Student: The target is a ribosomal RNA adenine methylase transferase N-terminal domain-containing protein from Candidatus Acetothermia bacterium.

Its sequence is: MELLRRVPRTVFHPPPEVDSALIRLRRLPRPRISSPPEAFEAVLRVLFGARRKTIRRALMALVPREEVDALLRELGLDPQLRGEVLDIPQLDRLARALRAREVV

The starting design, a 76-residue minibinder, is: MPRRRRVVLEVDAANGYRAEITVEDDDTITILLHDIRSAERAEVLMKLAEELFQAEDDEPAERVARRIARLIARIR

Folding the sequences together gives this model.
Amino acid sequence: MELLRRVPRTVFHPPPEVDSALIRLRRLPRPRISSPPEAFEAVLRVLFGARRKTIRRALMALVPREEVDALLRELGLDPQLRGEVLDIPQLDRLARALRAREVV
Amino acid sequence: MPRRRRVVLEVDAANGYRAEITVEDDDTITILLHDIRSAERAEVLMKLAEELFQAEDDEPAERVARRIARLIARIR
Repeated sequence: MELLRRVPRTVFHPPPEVDSALIRLRRLPRPRISSPPEAFEAVLRVLFGARRKTIRRALMALVPREEVDALLRELGLDPQLRGEVLDIPQLDRLARALRAREVV
Repeated sequence: MPRRRRVVLEVDAANGYRAEITVEDDDTITILLHDIRSAERAEVLMKLAEELFQAEDDEPAERVARRIARLIARIR
């Protein structure tokens, strides 16, 4: 990923509530995740569709809380984290585990 | 310089982002985000979109761009 340009909000008066960015995405011949792309996308959709929810609360859209708690314990993930703080390997493992349970 | 754009997608996200997605070639997508509410969250979203694009290496870039557009539309 390349950030090509950012326009800071502080340049304007009155300052806008928002910024703009131009980003280039390139795919390389070597994949960085091992989960099926559909499962990875589903995890992203669930975690990032619930901005203010913990990962426990967000994943309850897919499975009951007891299964969420067991899954997060197995993966060593703190249930109180928000999805945006998970790194790519953590999201990949979560996607694989959910695919193995046939929920994504 | 870019040769020719093949596909442009326009997306209004639930969190107020607006995006224009251009397929530059089969391995390159350009995303212009407007109305960014959180620069940090936008950066995370774009890194994750790149991983999705990378993982779907057997699909035409246009098809993956449409999937990314749908992901952006649902992000809060």

Where do they meet?

Tutor: The binder's third strand pairs with the target's strand from D19 to R26. Its helices cover target F40, L44, F48 and I88, and its loops approach the target loop from R27 to I33. All structures and binding effects here are computed predictions, not measurements. Each round makes replacements in the reference, the best design so far.

Student: Round 1 is I31V+A55V+L71M+R76Y. Binder I31 touches target I23 and L25, A55 meets I33 and P37, L71 meets L44 and R45, and R76 meets F48 and G49. What happens?

Tutor: Predicted affinity is lower, so the starting design remains the reference. The variant cannot be placed reliably on the target, and no single replacement can be blamed.

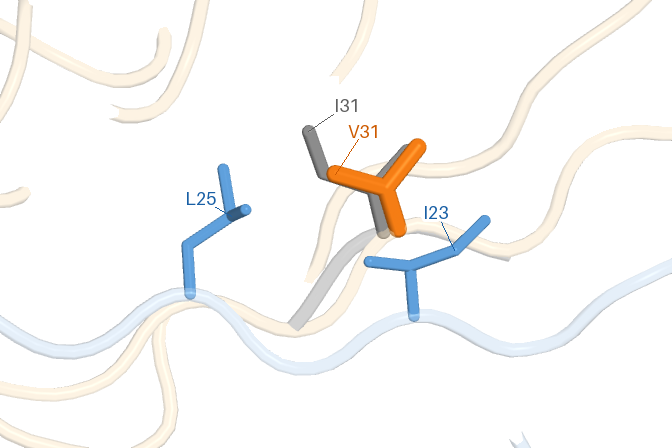
Binder I31V beside target I23 and L25, with the old side chain gray, the new one orange and target residues blue. Dashes in these pictures mark polar contacts in a single prediction; the discussion ignores those that don't recur across predictions.

Student: Round 2 is D27E. Binder D27 has a backbone hydrogen bond and a salt bridge with target R27. What does a longer acid do?

Tutor: It leaves predicted affinity about the same and is not kept. The backbone bond survives while the salt bridge gives way to simple contact, suggesting that this charge pair is dispensable.

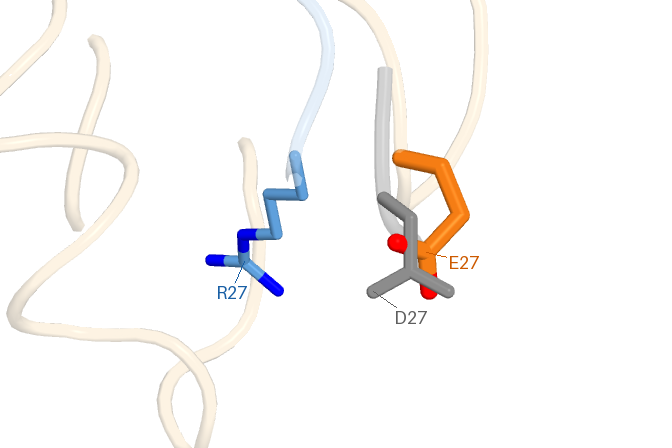
Binder D27E beside target R27.

Student: What about round 3, T30V+D35R+F53I+R76S? Binder T30 touches target L22, D35 meets V18 and D19, F53 lies along L25 to R27, and R76 meets F48 and G49.

Tutor: The set is dropped, with lower predicted affinity and no dependable arrangement of the complex. Losing the broad aromatic ring may matter, but nothing isolates it.

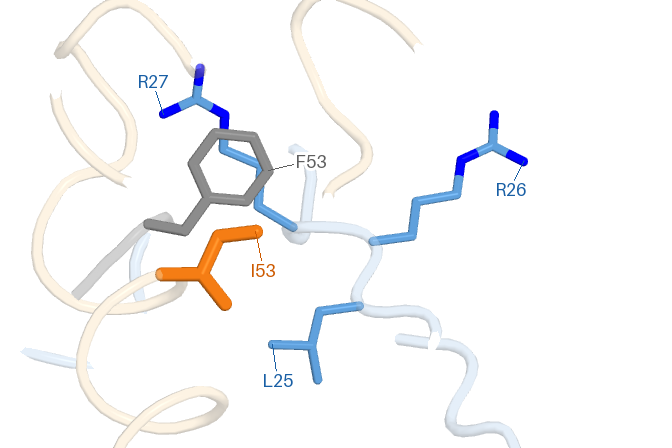
Binder F53I with target L25, R26 and R27.

Student: Round 4 is R67Y, in the binder's second helix, where the arginine forms a salt bridge with target E41. How does tyrosine compare?

Tutor: Predicted affinity is lower, and arginine stays. The variant's position is uncertain, but a neutral ring cannot replace the charge pair, which is a plausible cause.

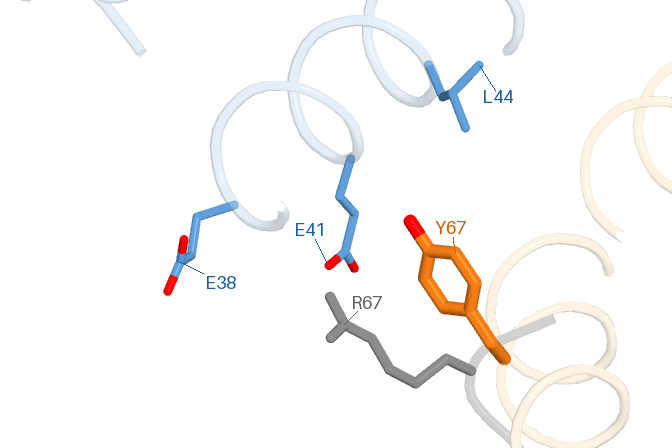
Binder R67Y near target E38, E41 and L44.

Student: In round 5, T28W changes a binder strand residue that rests against target R24. What follows?

Tutor: Predicted affinity is essentially unchanged, so threonine remains. Tryptophan reaches target R24, L25 and R26, and the backbone of binder D57 bonds to target R27, but binder D27 loses its salt bridge. These effects may cancel.

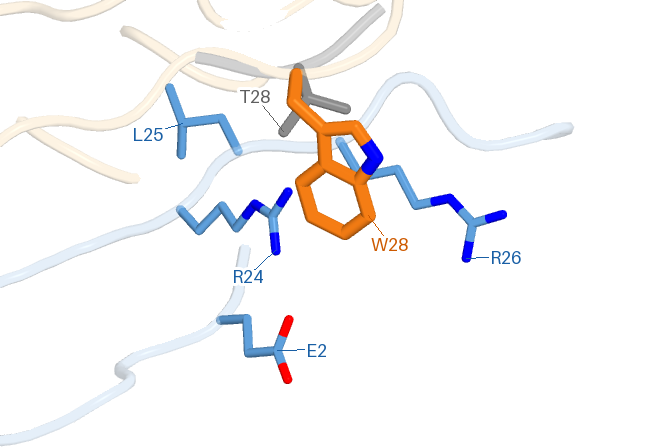
Binder T28W with target E2, R24, L25 and R26.

Student: Round 6 is E43Y, in the binder's first helix. The glutamate only grazes target M1. What is the result?

Tutor: Higher predicted affinity makes this the new reference. The tyrosine has no consistent partner on the target in this model, so the contacts do not explain the gain.

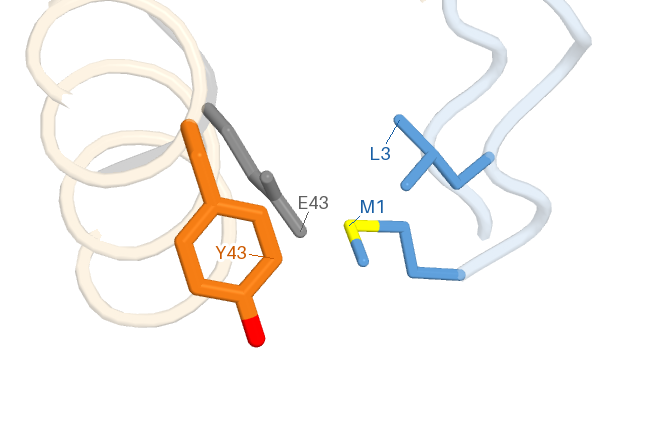
Binder E43Y near target M1 and L3.

Student: And round 7, I29M+H34K+D35L+E50W? Binder I29 pairs with the backbone of target L25, while H34 and D35 skim the region around D19. Binder E50 touches target M1 and L25 and forms a salt bridge with R32.

Tutor: Predicted affinity is far lower, and the reference stands. No trustworthy binding geometry emerges. Tryptophan removes a charge pair and may crowd the site, though the strand replacements could also be responsible.

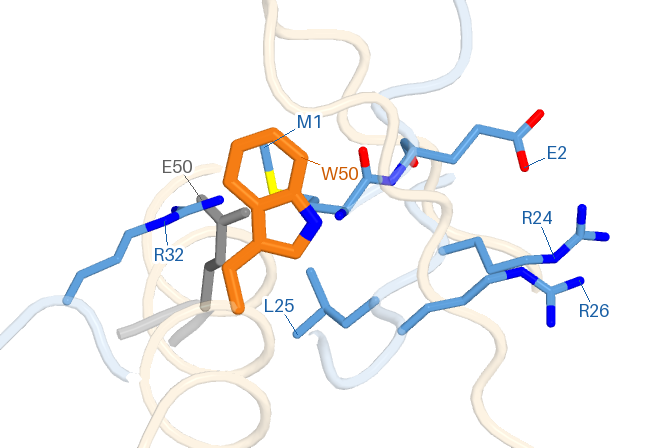
Binder E50W, overlaid on the earlier design's pose, near target M1, L25 and R32.

Student: Round 8 is D27E+L33H+R41Q+A55V. Binder D27 bonds to target R27, L33 meets A21 and I23, R41 pairs with E84, and A55 touches I33 and P37. How does it fare?

Tutor: It is discarded, with much lower predicted affinity and no reliable placement. D27E alone is neutral in round 2, so suspicion falls on the others, perhaps the polar histidine beside hydrophobic target I23.

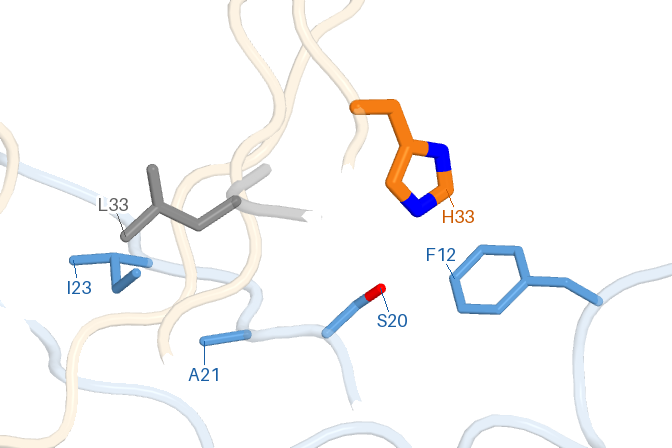
Binder L33H, overlaid on the earlier design's pose, with target F12, S20, A21 and I23.

Student: Round 9 is D26E+E51L. Binder D26, in a loop, brushes target R27, and E51, in the first helix, sits against target F40 and I88. What changes?

Tutor: Predicted affinity is far higher, and both replacements enter the reference. Binder E26 gains a salt bridge and a hydrogen bond with target R27, while L51 nestles among target L44, F48, I88 and L91. Burying a charge means stripping away its water, so leucine probably suits this oily patch better, although neither replacement is tested alone.

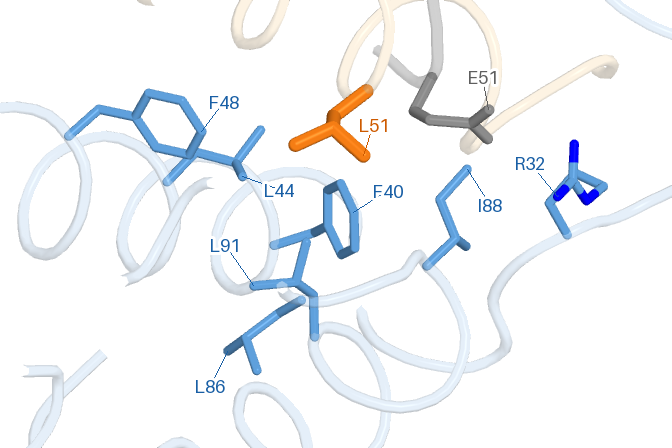
Binder E51L among target F40, L44, F48, I88 and L91.

Student: Round 10 is D57E. This binder loop residue lies along target P29, R30 and P31 and hydrogen bonds to the R30 backbone. Does the extra carbon matter?

Tutor: Predicted affinity is lower with it, so aspartate stays. Glutamate touches the same residues but lacks the hydrogen bond, possibly because its length fits this loop arrangement poorly.

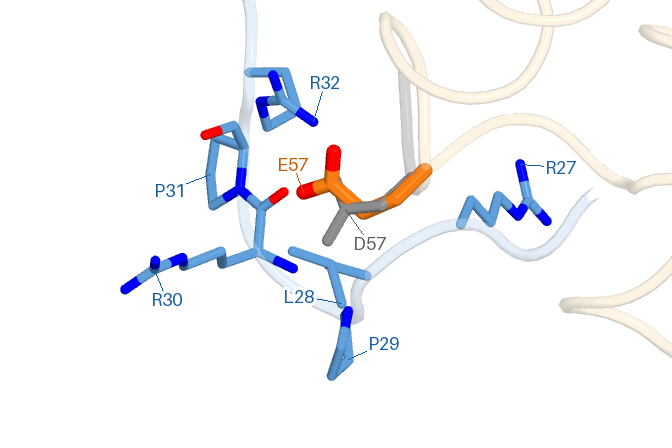
Binder D57E beside the target loop from R27 to R32.

Student: What of round 11, I75M? The isoleucine, near the binder's end, leans on target F48.

Tutor: Methionine gives lower predicted affinity and is not adopted. It makes no lasting target contact, suggesting that the stiffer, branched isoleucine stays against the ring more readily.

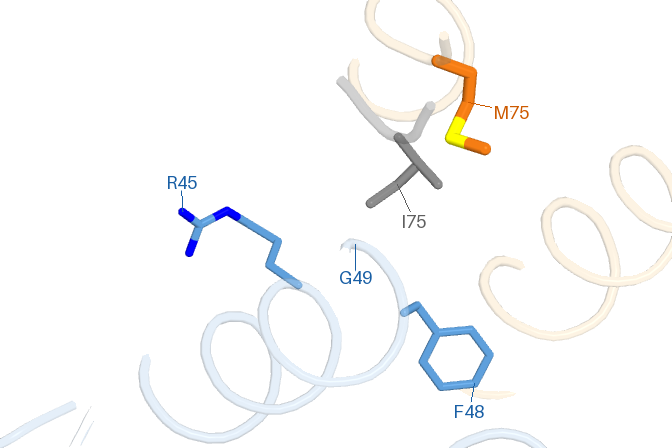
Binder I75M near target R45, F48 and G49.

Student: Round 12 is E26L+E40Q+L52P+L71W. Binder E26 and E40 form salt bridges with target R27 and R52, respectively. Binder L52 touches target L44, and L71 meets E41 and R45. What comes of it?

Tutor: Predicted affinity is far lower, and none is retained. The complex has no well-defined structure. Proline lacks the backbone hydrogen a helix needs, making it a suspect, but both acids are also gone.

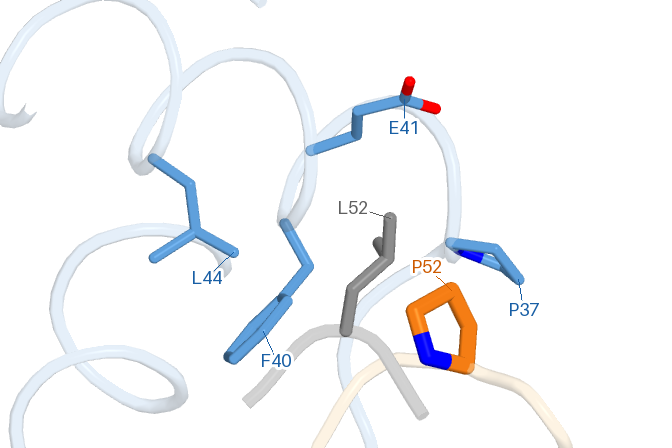
Binder L52P with target P37, F40, E41 and L44.

Student: Round 13 is H34R+L48A+E56L+D57E. Binder H34 skims target D19 and S20, L48 touches L44 and F48, E56 bonds through its backbone to R27, and D57 lies along P29 to P31. How does this compare?

Tutor: The whole set is carried forward, because predicted affinity is higher. Binder R34 remains peripheral, A48 still touches target F48, and L56 adds contact with target I33 and P37. Binder E57 hydrogen bonds to target R27 and R30, and R67 gains a salt bridge with target E38. Since D57E alone is unfavorable, the gain presumably depends on its companions, perhaps the new hydrophobic contact from L56.

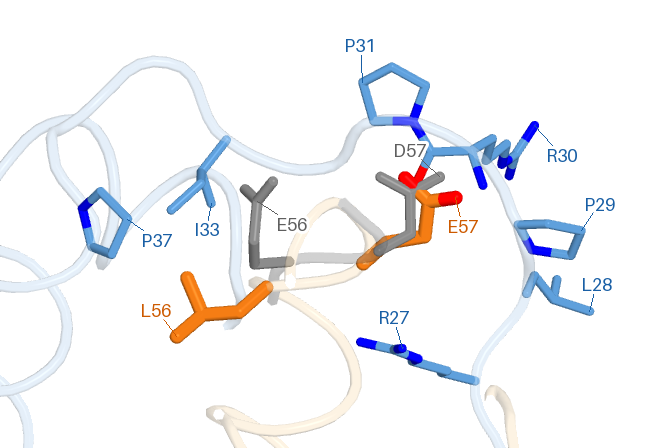
Binder E56L+D57E with target R27 to P31, I33 and P37.

Student: And round 14, A55L+R74I? Binder A55 sits against target F40 and I88, while R74 touches the similarly charged target R45.

Tutor: Much lower predicted affinity rules the pair out. Binder I74 still touches target R45, but L55 meets F40 and E41 and leaves I88. Elsewhere, binder E26 loses its salt bridge, and I29 and Q54 lose contacts too. Leucine may be too bulky and shift the binder, though R74I could contribute.

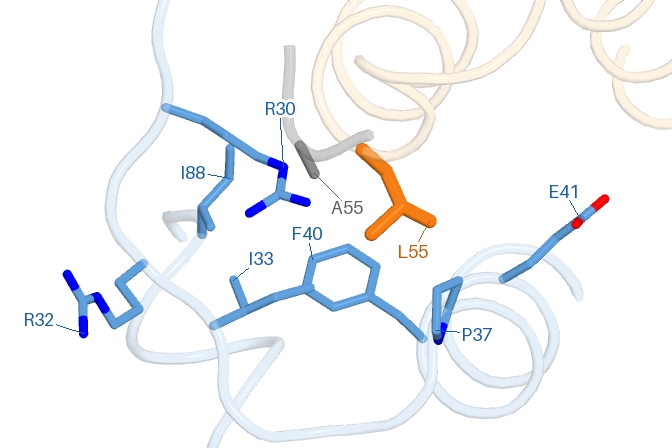
Binder A55L among target R30, F40, E41 and I88.

Student: Round 15 is E57G. Binder E57 touches target P29 and hydrogen bonds to R27 and R30. What happens without the side chain?

Tutor: Predicted affinity is higher, and glycine joins the reference. Its backbone bonds to that of target R30, binder A55 gains a backbone bond with target R32, and binder D58 reaches target P31. Glycine's flexibility probably lets the loops fit together more closely.

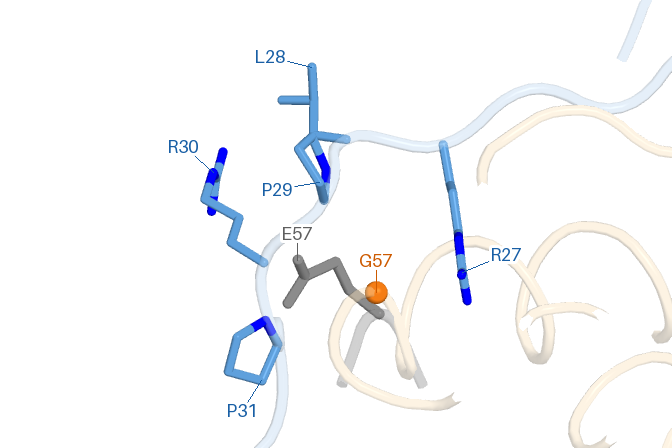
Binder E57G beside the target loop from R27 to P31.

Student: Round 16 is E50D. Binder E50 touches target M1 and L25 and hydrogen bonds to the M1 backbone. What does shortening it do?

Tutor: Predicted affinity hardly moves, and glutamate stays. Aspartate keeps both neighbors without the hydrogen bond, while binder Q54 switches its own bond from target R26 to R32. The bond to M1 therefore seems nonessential.

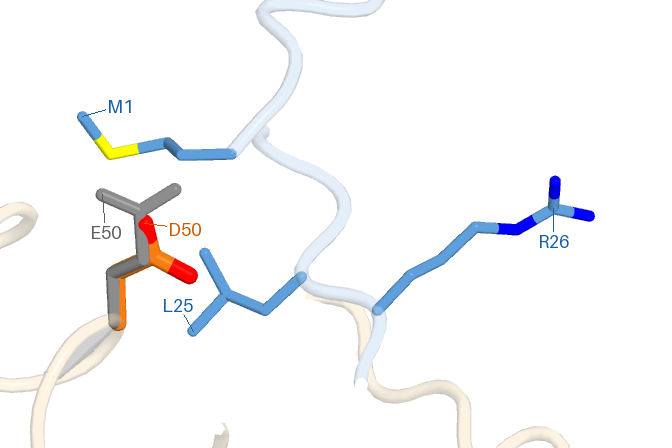
Binder E50D with target M1, L25 and R26.

Student: Round 17 is D27N+R34H+Q54R+G57D. Binder D27 has a salt bridge with target R27, R34 grazes D19 and S20, Q54 bonds to the R26 backbone, and G57 to the R30 backbone. What is the outcome?

Tutor: Predicted affinity is far lower, leaving the reference as it is. Binder N27 loses the salt bridge, R54 brings positive charge near target R30, and A55 loses its backbone bond to target R32. Together these may outweigh new bonds from binder H34 to target S20 and from D58 to target R32.

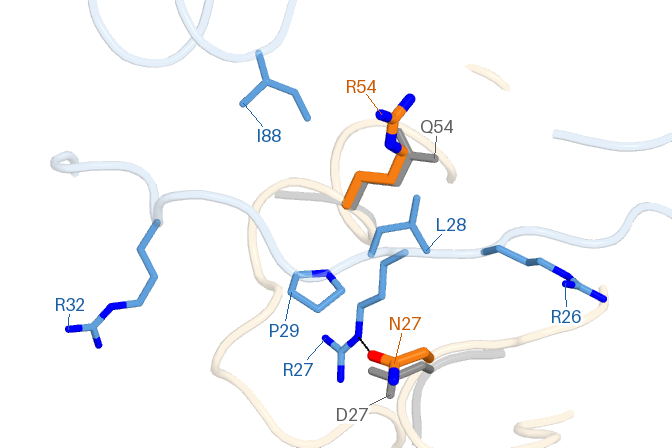
Binder D27N+Q54R near target R26 to P29, R32 and I88.

Student: How about round 18, L52E? This leucine in the binder's first helix contacts target F40, E41 and L44.

Tutor: Glutamate makes predicted affinity far lower, so leucine remains. The variant has no reliable placement, but a likely cause is putting a charge against hydrophobic side chains and next to another acid, target E41.

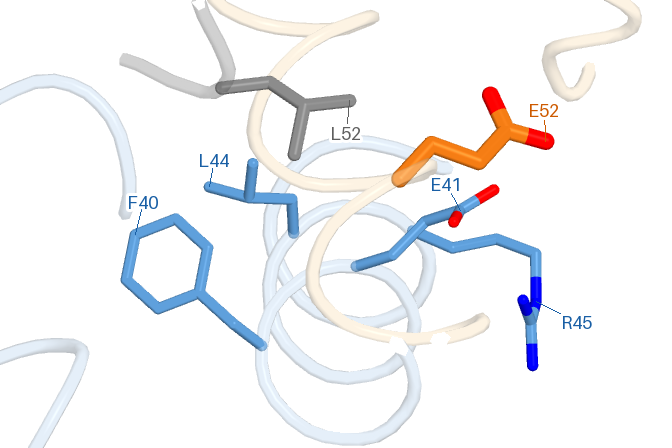
Binder L52E, overlaid on the earlier design's pose, with target F40, E41, L44 and R45.

Student: Round 19 is D58G, at a binder loop residue touching target P31. What does glycine do here?

Tutor: Predicted affinity stays about level, and the replacement is not kept. Binder G58 gains a backbone bond with target P29 as G57 loses its bond with R30, apparently an even trade.

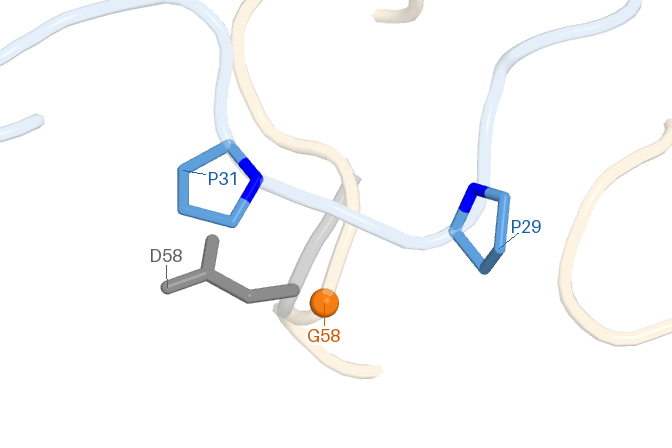
Binder D58G beside target P29 and P31.

Student: Which design is best overall?

Tutor: The reference from round 15, whose predicted affinity is far higher than the starting design's and whose interface is modelled with confidence. Relative to the start, it carries D26E+H34R+E43Y+L48A+E51L+E56L+D57G.

Its sequence is: MPRRRRVVLEVDAANGYRAEITVEDEDTITILLRDIRSAERAYVLMKAAELLFQALGDEPAERVARRIARLIARIR

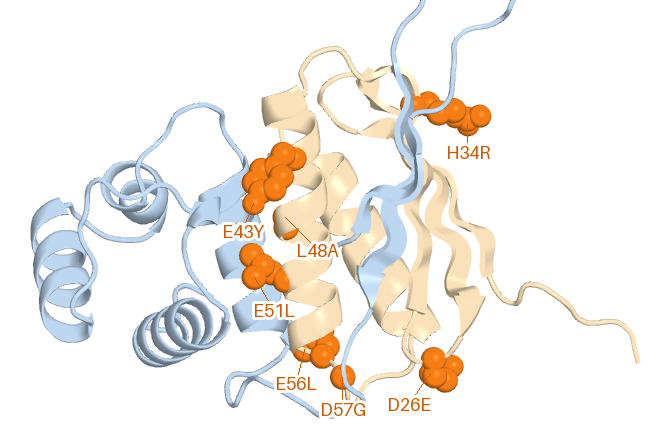
The final complex, with the target pale blue, the binder pale orange and side chains that differ from the start as orange spheres.

Student: So what does this target want from a binder?

Tutor: The predictions favor a paired strand beside a hydrophobic helix face. Binder I29, I31, L33, D35 and I36 make backbone bonds along target D19 to L25. Binder L51 and L52 cover the patch formed by target F40, L44, F48, I88 and L91, with small alanines at 48 and 55 and a branched I75 against target F48. Binder L56 covers target I33 and P37. Of these, only L52 and I75 are supported by single replacements.

Around that core, the predictions favor glycine at binder position 57, arginine at 67 facing target E38 and E41, and tyrosine at 43, which touches target M1 in the final model but whose benefit remains unexplained. Acids at binder positions 26 and 27 sit beside target R27, while positions 27, 28, 50 and 58 each tolerate some change.

The clearest thing to avoid is an acid at binder position 52. More tentatively, since they appear only in combinations, the predictions disfavor proline in the first helix, larger side chains at 55, and positive charge at 54 beside the target's arginine-rich loop.